Side-chain substitutions in a minibinder against a cyanobacterial SRPBCC protein

The surface covered by the binder lies largely along a helix near the C-terminus of the target, an SRPBCC family protein from Cyanophyceae, and extends onto neighbouring loops, strands and short helical segments. It mixes hydrophobic side chains with polar ones, and a 68-residue minibinder lays two helices against it. All structures and outcomes described here are computed, so the effects on binding, however reasonable they seem, have not been measured.

Target sequence: MEIFSIEKTLLINAPTNEVFDALTNSNKIVQYYPLEEVISDWQVDSEIICKGNVDGNSFSDYGKIDVLLPNEKFQYTYWSTNHGTERTSQNYVTICYSLSEQDNGTTLTLEQKNIQSEPIYLQMLQVWDFLLSNLKNFVEKNRSSTV

Starting binder sequence: MLEEIEFDLSSDMTLEEYREMLEEIYEEFREQADKADDEDYKKILARFYHTFDRAAYKFLKLLKEREQ

Here is the predicted structure of the unmutated complex.
Amino acid sequence: MEIFSIEKTLLINAPTNEVFDALTNSNKIVQYYPLEEVISDWQVDSEIICKGNVDGNSFSDYGKIDVLLPNEKFQYTYWSTNHGTERTSQNYVTICYSLSEQDNGTTLTLEQKNIQSEPIYLQMLQVWDFLLSNLKNFVEKNRSSTV
Amino acid sequence: MLEEIEFDLSSDMTLEEYREMLEEIYEEFREQADKADDEDYKKILARFYHTFDRAAYKFLKLLKEREQ
């Protein structure tokens, strides 16, 4: 059985605190992610519940926050009703965002490991390119101006 | 203007044909996204994410049916 992993890195022309806030703020996530609602207490071990709808078909994503280091790292688990798998720990994936300061921006690294299906790996390669582009555009469009 | 993107999986589709289909769907969403205003962009994003989820799970189901 082959195991796949994804790692993608991009430069975001915004401060790390603004990138981190966009990743961990429910009201911002729904602006660049295809979700109607993100529910979480935003603490380590808190649940994350994401709800959305496409063409009248509701879906729910469930996760738990594993790591929440301000301006440095956000790691969470993820499972969706769309997957058609049982909601067990073995069917959750782990997503990790790591941030590193640059002179005038932030280097963001996305990791998704232990992907056990080549069709899912191929799909997620495309999905992450689009998602990360949307995050970058959102943050850069809404970045704070200098004083 | 938003377009709905539909896909159809043949019962004997190969992994290579699936990969090619994903690339075609991605390029169509990218073209729509590049043309969209802010309001339409959010709708395109929602359809992209769910189109890809639906495609992946349908294809996994077909592969499992072939393994019998």

Each round alters the current lead, the best design so far, and is judged against it. The first round makes the substitution D53->Q in the binder's second helix, where the aspartate only grazes the target's Y78, N82 and Q123. Predicted affinity is essentially unchanged. The glutamine rests against the target's N82, but binder L60 loses the target's I120, and the substitution is not kept.

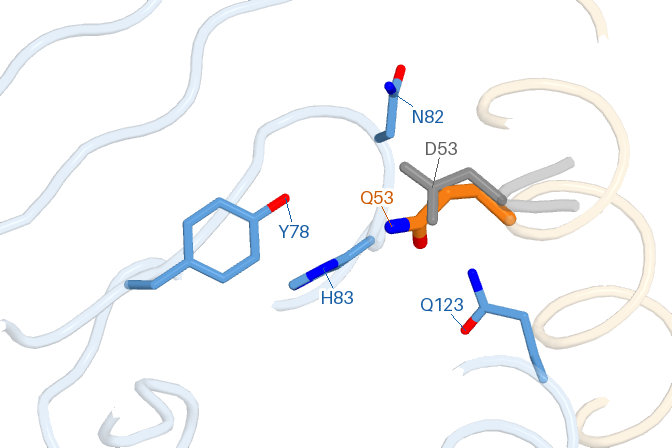
D53->Q beside the target's Y78, N82, H83 and Q123, with the old side chain in gray, the new one in orange and target residues in blue. Dashes in these pictures mark polar contacts in a single prediction; the discussion ignores those that don't recur across predictions.

Y41->I, on the same helix, replaces a tyrosine that lies against the target's N134 and hydrogen-bonds to it. The modelled interface holds steady. Isoleucine hardly reaches N134, while binder K42 gains a hydrogen bond to the backbone of the target's L35. The tyrosine seems dispensable, although the lead retains it for now.

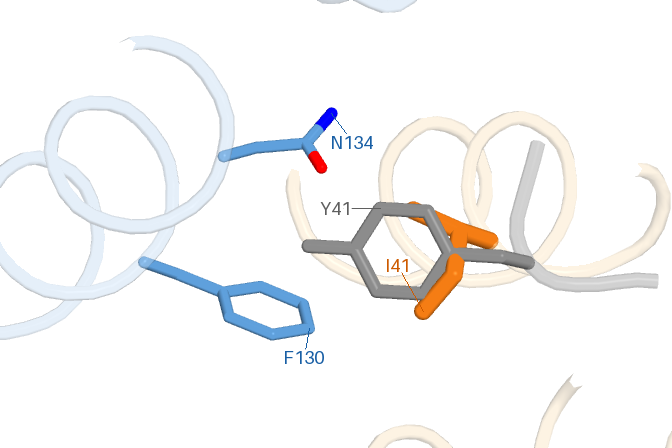
Y41->I near the target's F130 and N134.

The next round combines Y26->R, F48->M and Y57->L. On the target, Y26 covers Q126 and F130, F48 covers V127 and F130, and Y57 meets I120 and hydrogen-bonds to H83. The variant is predicted to bind far more weakly and is discarded. No reliable placement on the target emerges. Removing two aromatic rings from around the target's F130 is a plausible cause, but the three effects cannot be separated.

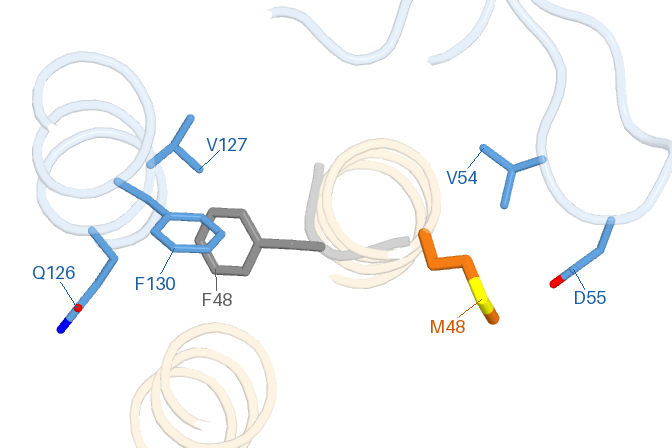
F48->M, laid onto the earlier design's pose, with the target's V54, D55, Q126, V127 and F130.

F59->P changes a second-helix phenylalanine that sits against the target's P119. Predicted affinity falls, and the starting design stays. The binding pose becomes uncertain, probably because proline both removes the ring and, lacking a backbone amide hydrogen, disturbs the helix.

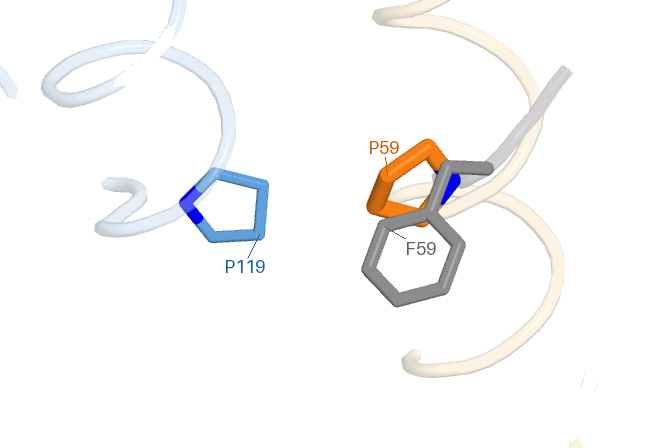
F59->P beside the target's P119.

Y18->I, F52->L and Y57->D follow together. Binder Y18 touches the target's P119, F52 lies across its Q123, Q126 and V127, and Y57 meets its H83 and I120. The modelled interface deteriorates sharply, and the set is rejected. With no dependable pose to inspect, one can only infer that shrinking several aromatic side chains, while adding a charge near the target's I120, costs too much packing.

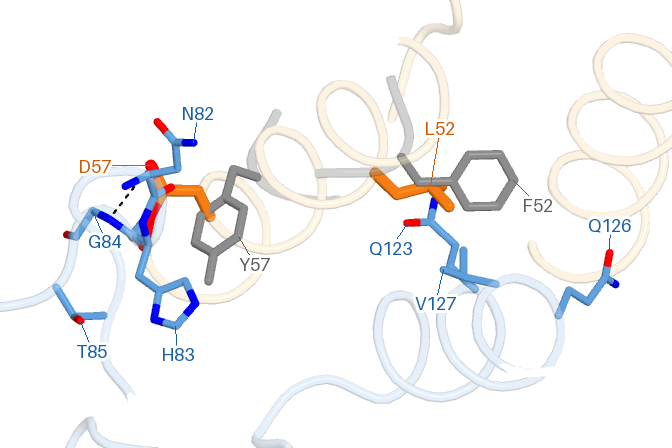
Y57->D and F52->L with the target's N82, H83, Q123, Q126 and V127.

In the first helix, A33->S alters an alanine in contact with the target's F130. This design is predicted to bind more tightly and becomes the current lead. Serine keeps that contact, while binder Y18 gains the target's L122 and binder Y26 its D129. The hydroxyl makes no evident bond to the target, so the benefit may come from a small shift in how the helix sits.

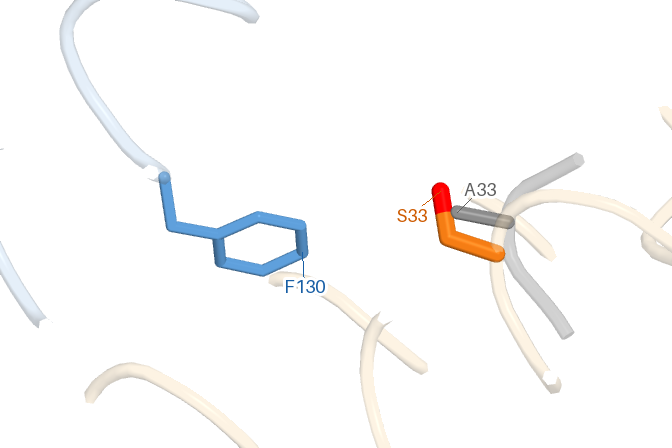
A33->S against the target's F130.

The following round introduces E23->K, Y41->K and A56->L. Binder E23 only brushes the target's Q126 and Y41 bonds to its N134, while A56 touches its I120 and Q123, with a backbone hydrogen bond to the latter. Predicted affinity rises, and all three are carried forward. Both lysines make only marginal contact, whereas leucine spans the target's P119, I120 and Q123. Binder L45, A46 and F48 also gain contacts, though Y18 and L60 lose some. Better filling of a hydrophobic patch by L56 is an attractive explanation, but no variant isolates it.

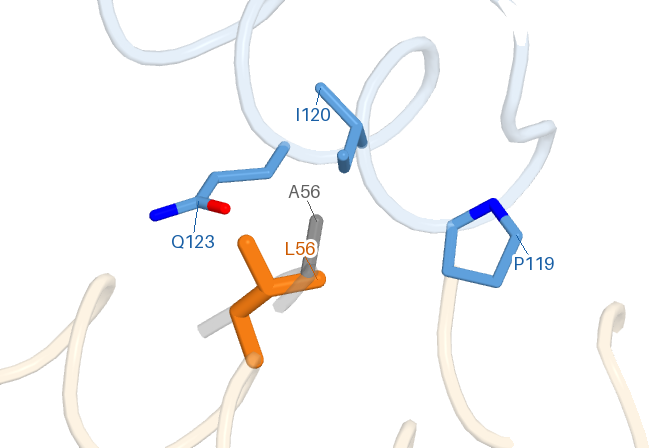
A56->L among the target's P119, I120 and Q123.

H50->S shortens a second-helix residue that leans on the target's V54. The modelled interaction is about as strong as before, so histidine stays. Serine still touches V54 and hydrogen-bonds to the target's D55, while binder A46 loses the target's P34. The ring does not appear essential.

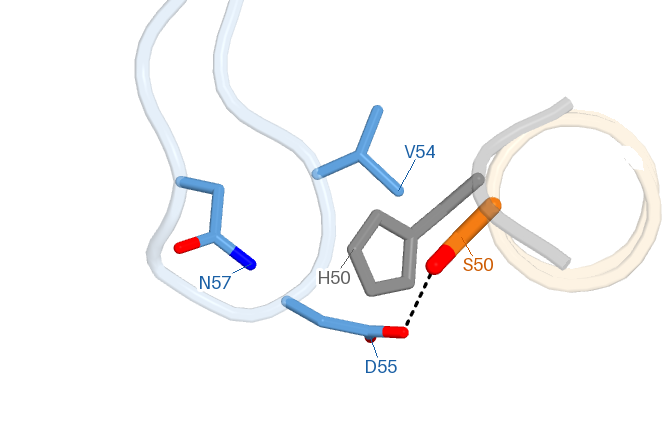
H50->S near the target's V54, D55 and N57.

One helical turn away, R47->Q replaces an arginine that forms a salt bridge with the target's D55. This is expected neither to help nor to hurt, and is not adopted. Glutamine finds no lasting partner, though binder H50 now touches D55. The salt bridge may be worth little because water competes for both charges.

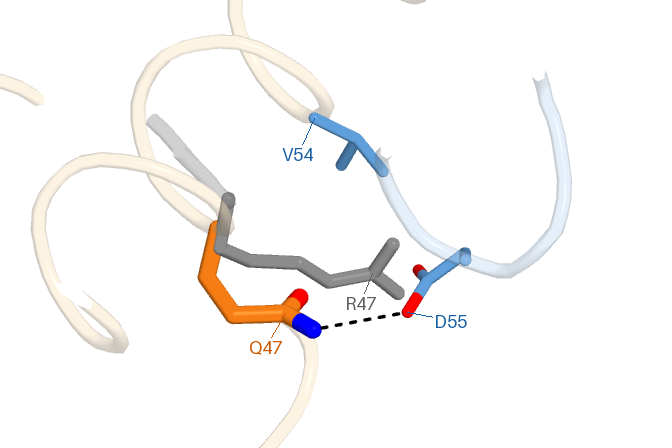
R47->Q beside the target's V54 and D55.

L15->F enlarges a first-helix leucine that contacts the target's E118, P119 and L122. Predicted affinity stays level, and leucine is retained. The ring keeps E118 and P119 but loses L122. Binder D38 and K41 gain contacts around the target's N134 and N137, while binder Y18, L22 and L45 give some up, so the extra bulk seems merely to redistribute the packing.

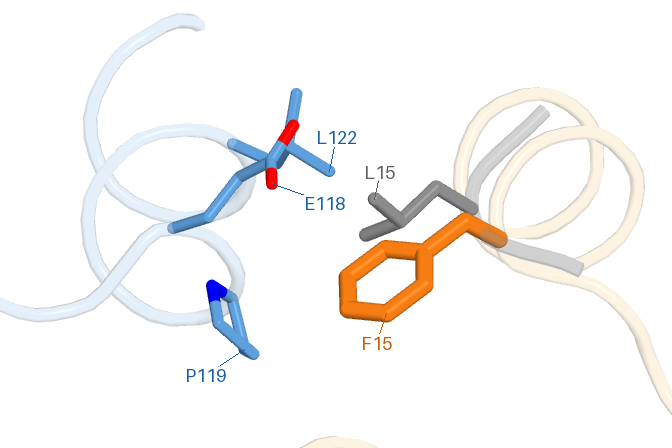
L15->F with the target's E118, P119 and L122.

F52->M acts on the middle of the second helix, where phenylalanine covers the target's Q123, Q126 and V127 and its backbone hydrogen-bonds to Q123. The modelled interface improves, giving a new lead. Methionine packs against the same residues, and binder Y18 regains the target's L122 and hydrogen-bonds to the backbone of its P119. A flexible, unbranched side chain may let the helices settle more snugly than a rigid ring does. Leucine was tried here only alongside other changes, so its own effect is unknown.

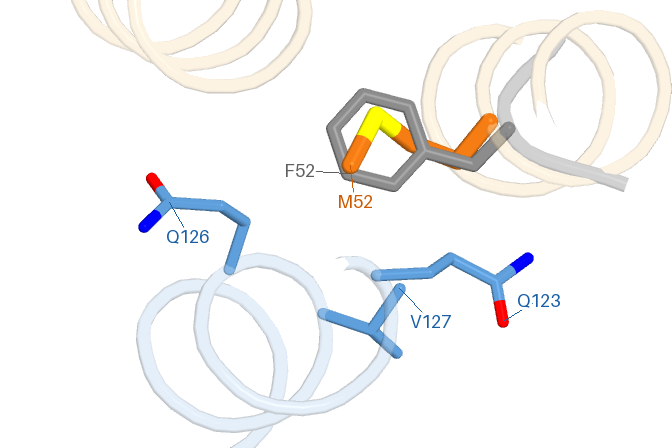
F52->M against the target's Q123, Q126 and V127.

A46->V and D53->N come next. Binder A46 touches the target's P34, and D53 by now hydrogen-bonds to its N82 and Q123. The modelled interaction gets stronger, and both substitutions join the lead. Valine bridges the target's P34 and V54, while asparagine rests on N82 and keeps the bond to Q123. Binder K42 also reaches the target's Q31, and L56 its H83. Added hydrophobic contact and the removal of a partly enclosed charge could each contribute, although a neutral glutamine at position 53 made no predicted difference in the starting design.

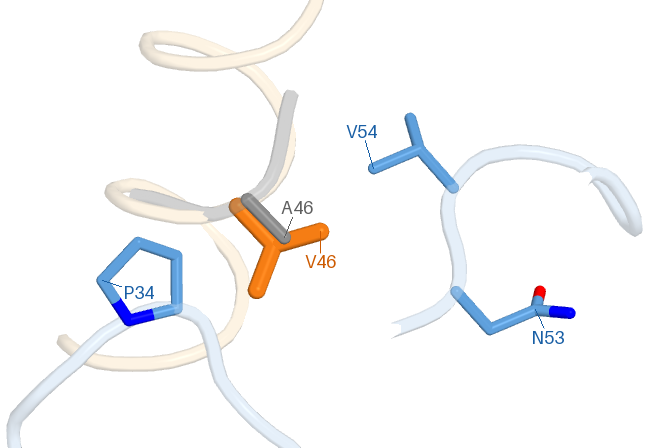
A46->V with the target's P34, N53 and V54.

Y57->L is then paired with K61->Q. Neither second-helix residue has a persistent target contact in the current lead, the tyrosine having lost those it began with. Predicted binding is much the same, and the pair is left out. Leucine skims the target's N82, H83 and G84, and glutamine stays clear. This tolerance hints that Y26->R and F48->M mattered more in the earlier triple substitution, though the background differs.

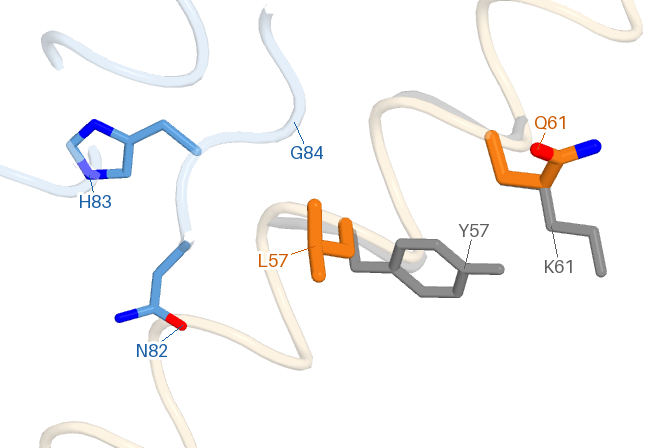
Y57->L and K61->Q near the target's N82, H83 and G84.

F7->M falls in a binder loop with no regular contact with the target. The modelled interface is no better or worse, and F7 remains. Methionine is likewise out of reach, which probably explains the indifference.

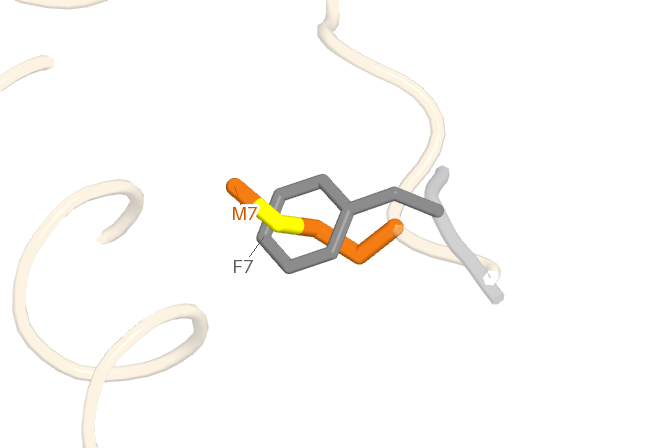
F7->M, with no target residue close enough to be drawn.

At the end of the second helix, E67->A removes a charge that has no stable partner on the target. Predicted affinity does not move appreciably. Alanine makes no contact either, and the lead keeps its glutamate.

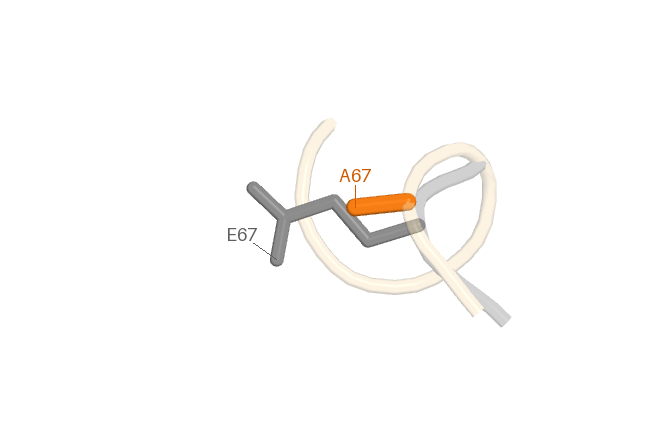
E67->A, with no target residue near enough to show.

Another round couples E28->K, in the first helix, with Y57->L. Neither original side chain holds a contact with the target. The variant is predicted to bind about as well as the lead and is set aside. Lysine stays off the interface and leucine again only grazes the target's N82 to G84, suggesting that both positions are now peripheral.

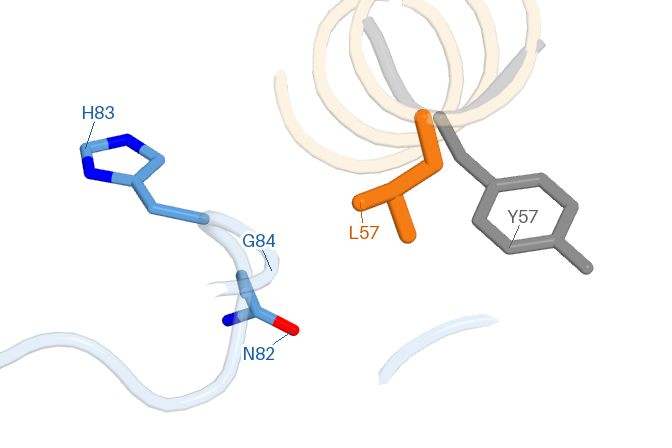
Y57->L beside the target's N82, H83 and G84.

R47->H revisits the binder's arginine, which no longer maintains its salt bridge to the target's D55. The modelled interaction is unaltered in strength, and arginine stays. Histidine engages nothing consistently, in keeping with the earlier tolerance of glutamine.

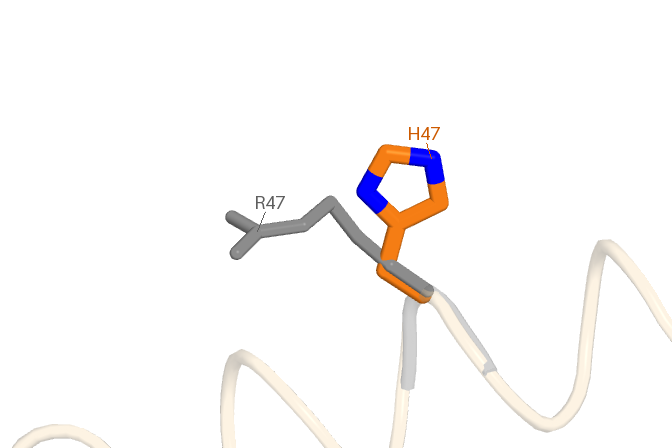
R47->H, with no target residue within drawing range.

R30->V and L56->Y change one residue in each helix. Binder R30 lies against the target's F130 and hydrogen-bonds to its S133, while L56 nestles among its H83, P119, I120 and Q123. The pair is expected to hurt and is dropped. Valine keeps F130 but cannot bond to S133. Tyrosine bonds to the backbone of H83 but loses Q123, and although binder Y57 gains bonds to the target's T81 and N82, binder D38, K42 and L60 lose contacts. The larger ring may displace the helix, the lost arginine may matter, or both.

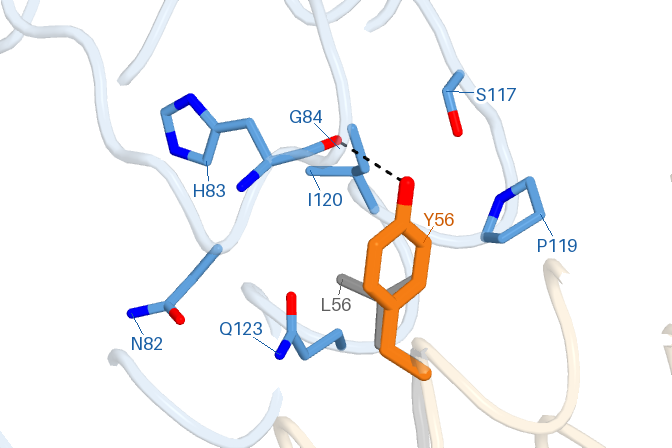
L56->Y among the target's H83, P119, I120 and Q123.

K61->Q is also tested alone, at a second-helix lysine with no sustained target contact. Predicted affinity is comparable, and the lead is unchanged. Glutamine gains no partner, as when it accompanied Y57->L.

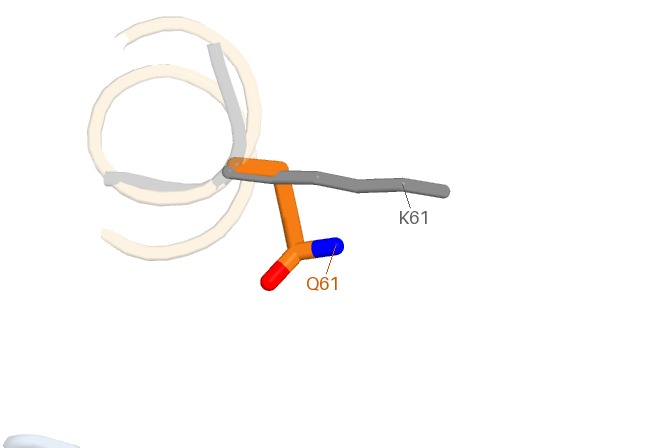
K61->Q, with no target residue close enough to appear.

The best design overall carries E23->K, A33->S, Y41->K, A46->V, F52->M, D53->N and A56->L. It is predicted to bind far more tightly than the starting design, and its interface is modelled with confidence.

Final binder sequence: MLEEIEFDLSSDMTLEEYREMLKEIYEEFREQSDKADDEDKKKILVRFYHTMNRALYKFLKLLKEREQ

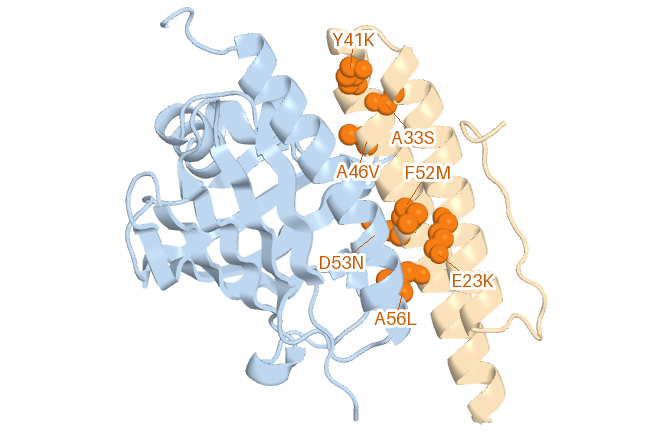
The final complex, with the target in pale blue, the binder in pale orange and side chains that differ from the start as orange spheres.

The predictions favor a binder that covers the target's long helix with hydrophobic side chains. Binder L15, Y18, L22, L56, F59 and L60 gather around the target's P119 to Q123, and flexible M52 lies over its Q123, Q126 and V127. Binder Y26, F29, L45 and F48 surround the target's F130, joined by the small S33 and by R30, which also bonds to the target's S133. Towards the target's P34, V54 and N82, the favored design places V46, Y49 and the neutral amide N53, although V46 and N53, like L56, were only tested in combination.

Binder positions 7, 28, 41, 47, 50, 61 and 67, and 57 in the later lead, tolerate the changes tried, and an added hydrogen bond alone does not ensure a predicted gain. The predictions argue against proline at position 59, against removing several interface aromatics at once, and against combining a bulky ring at 56 with the loss of R30.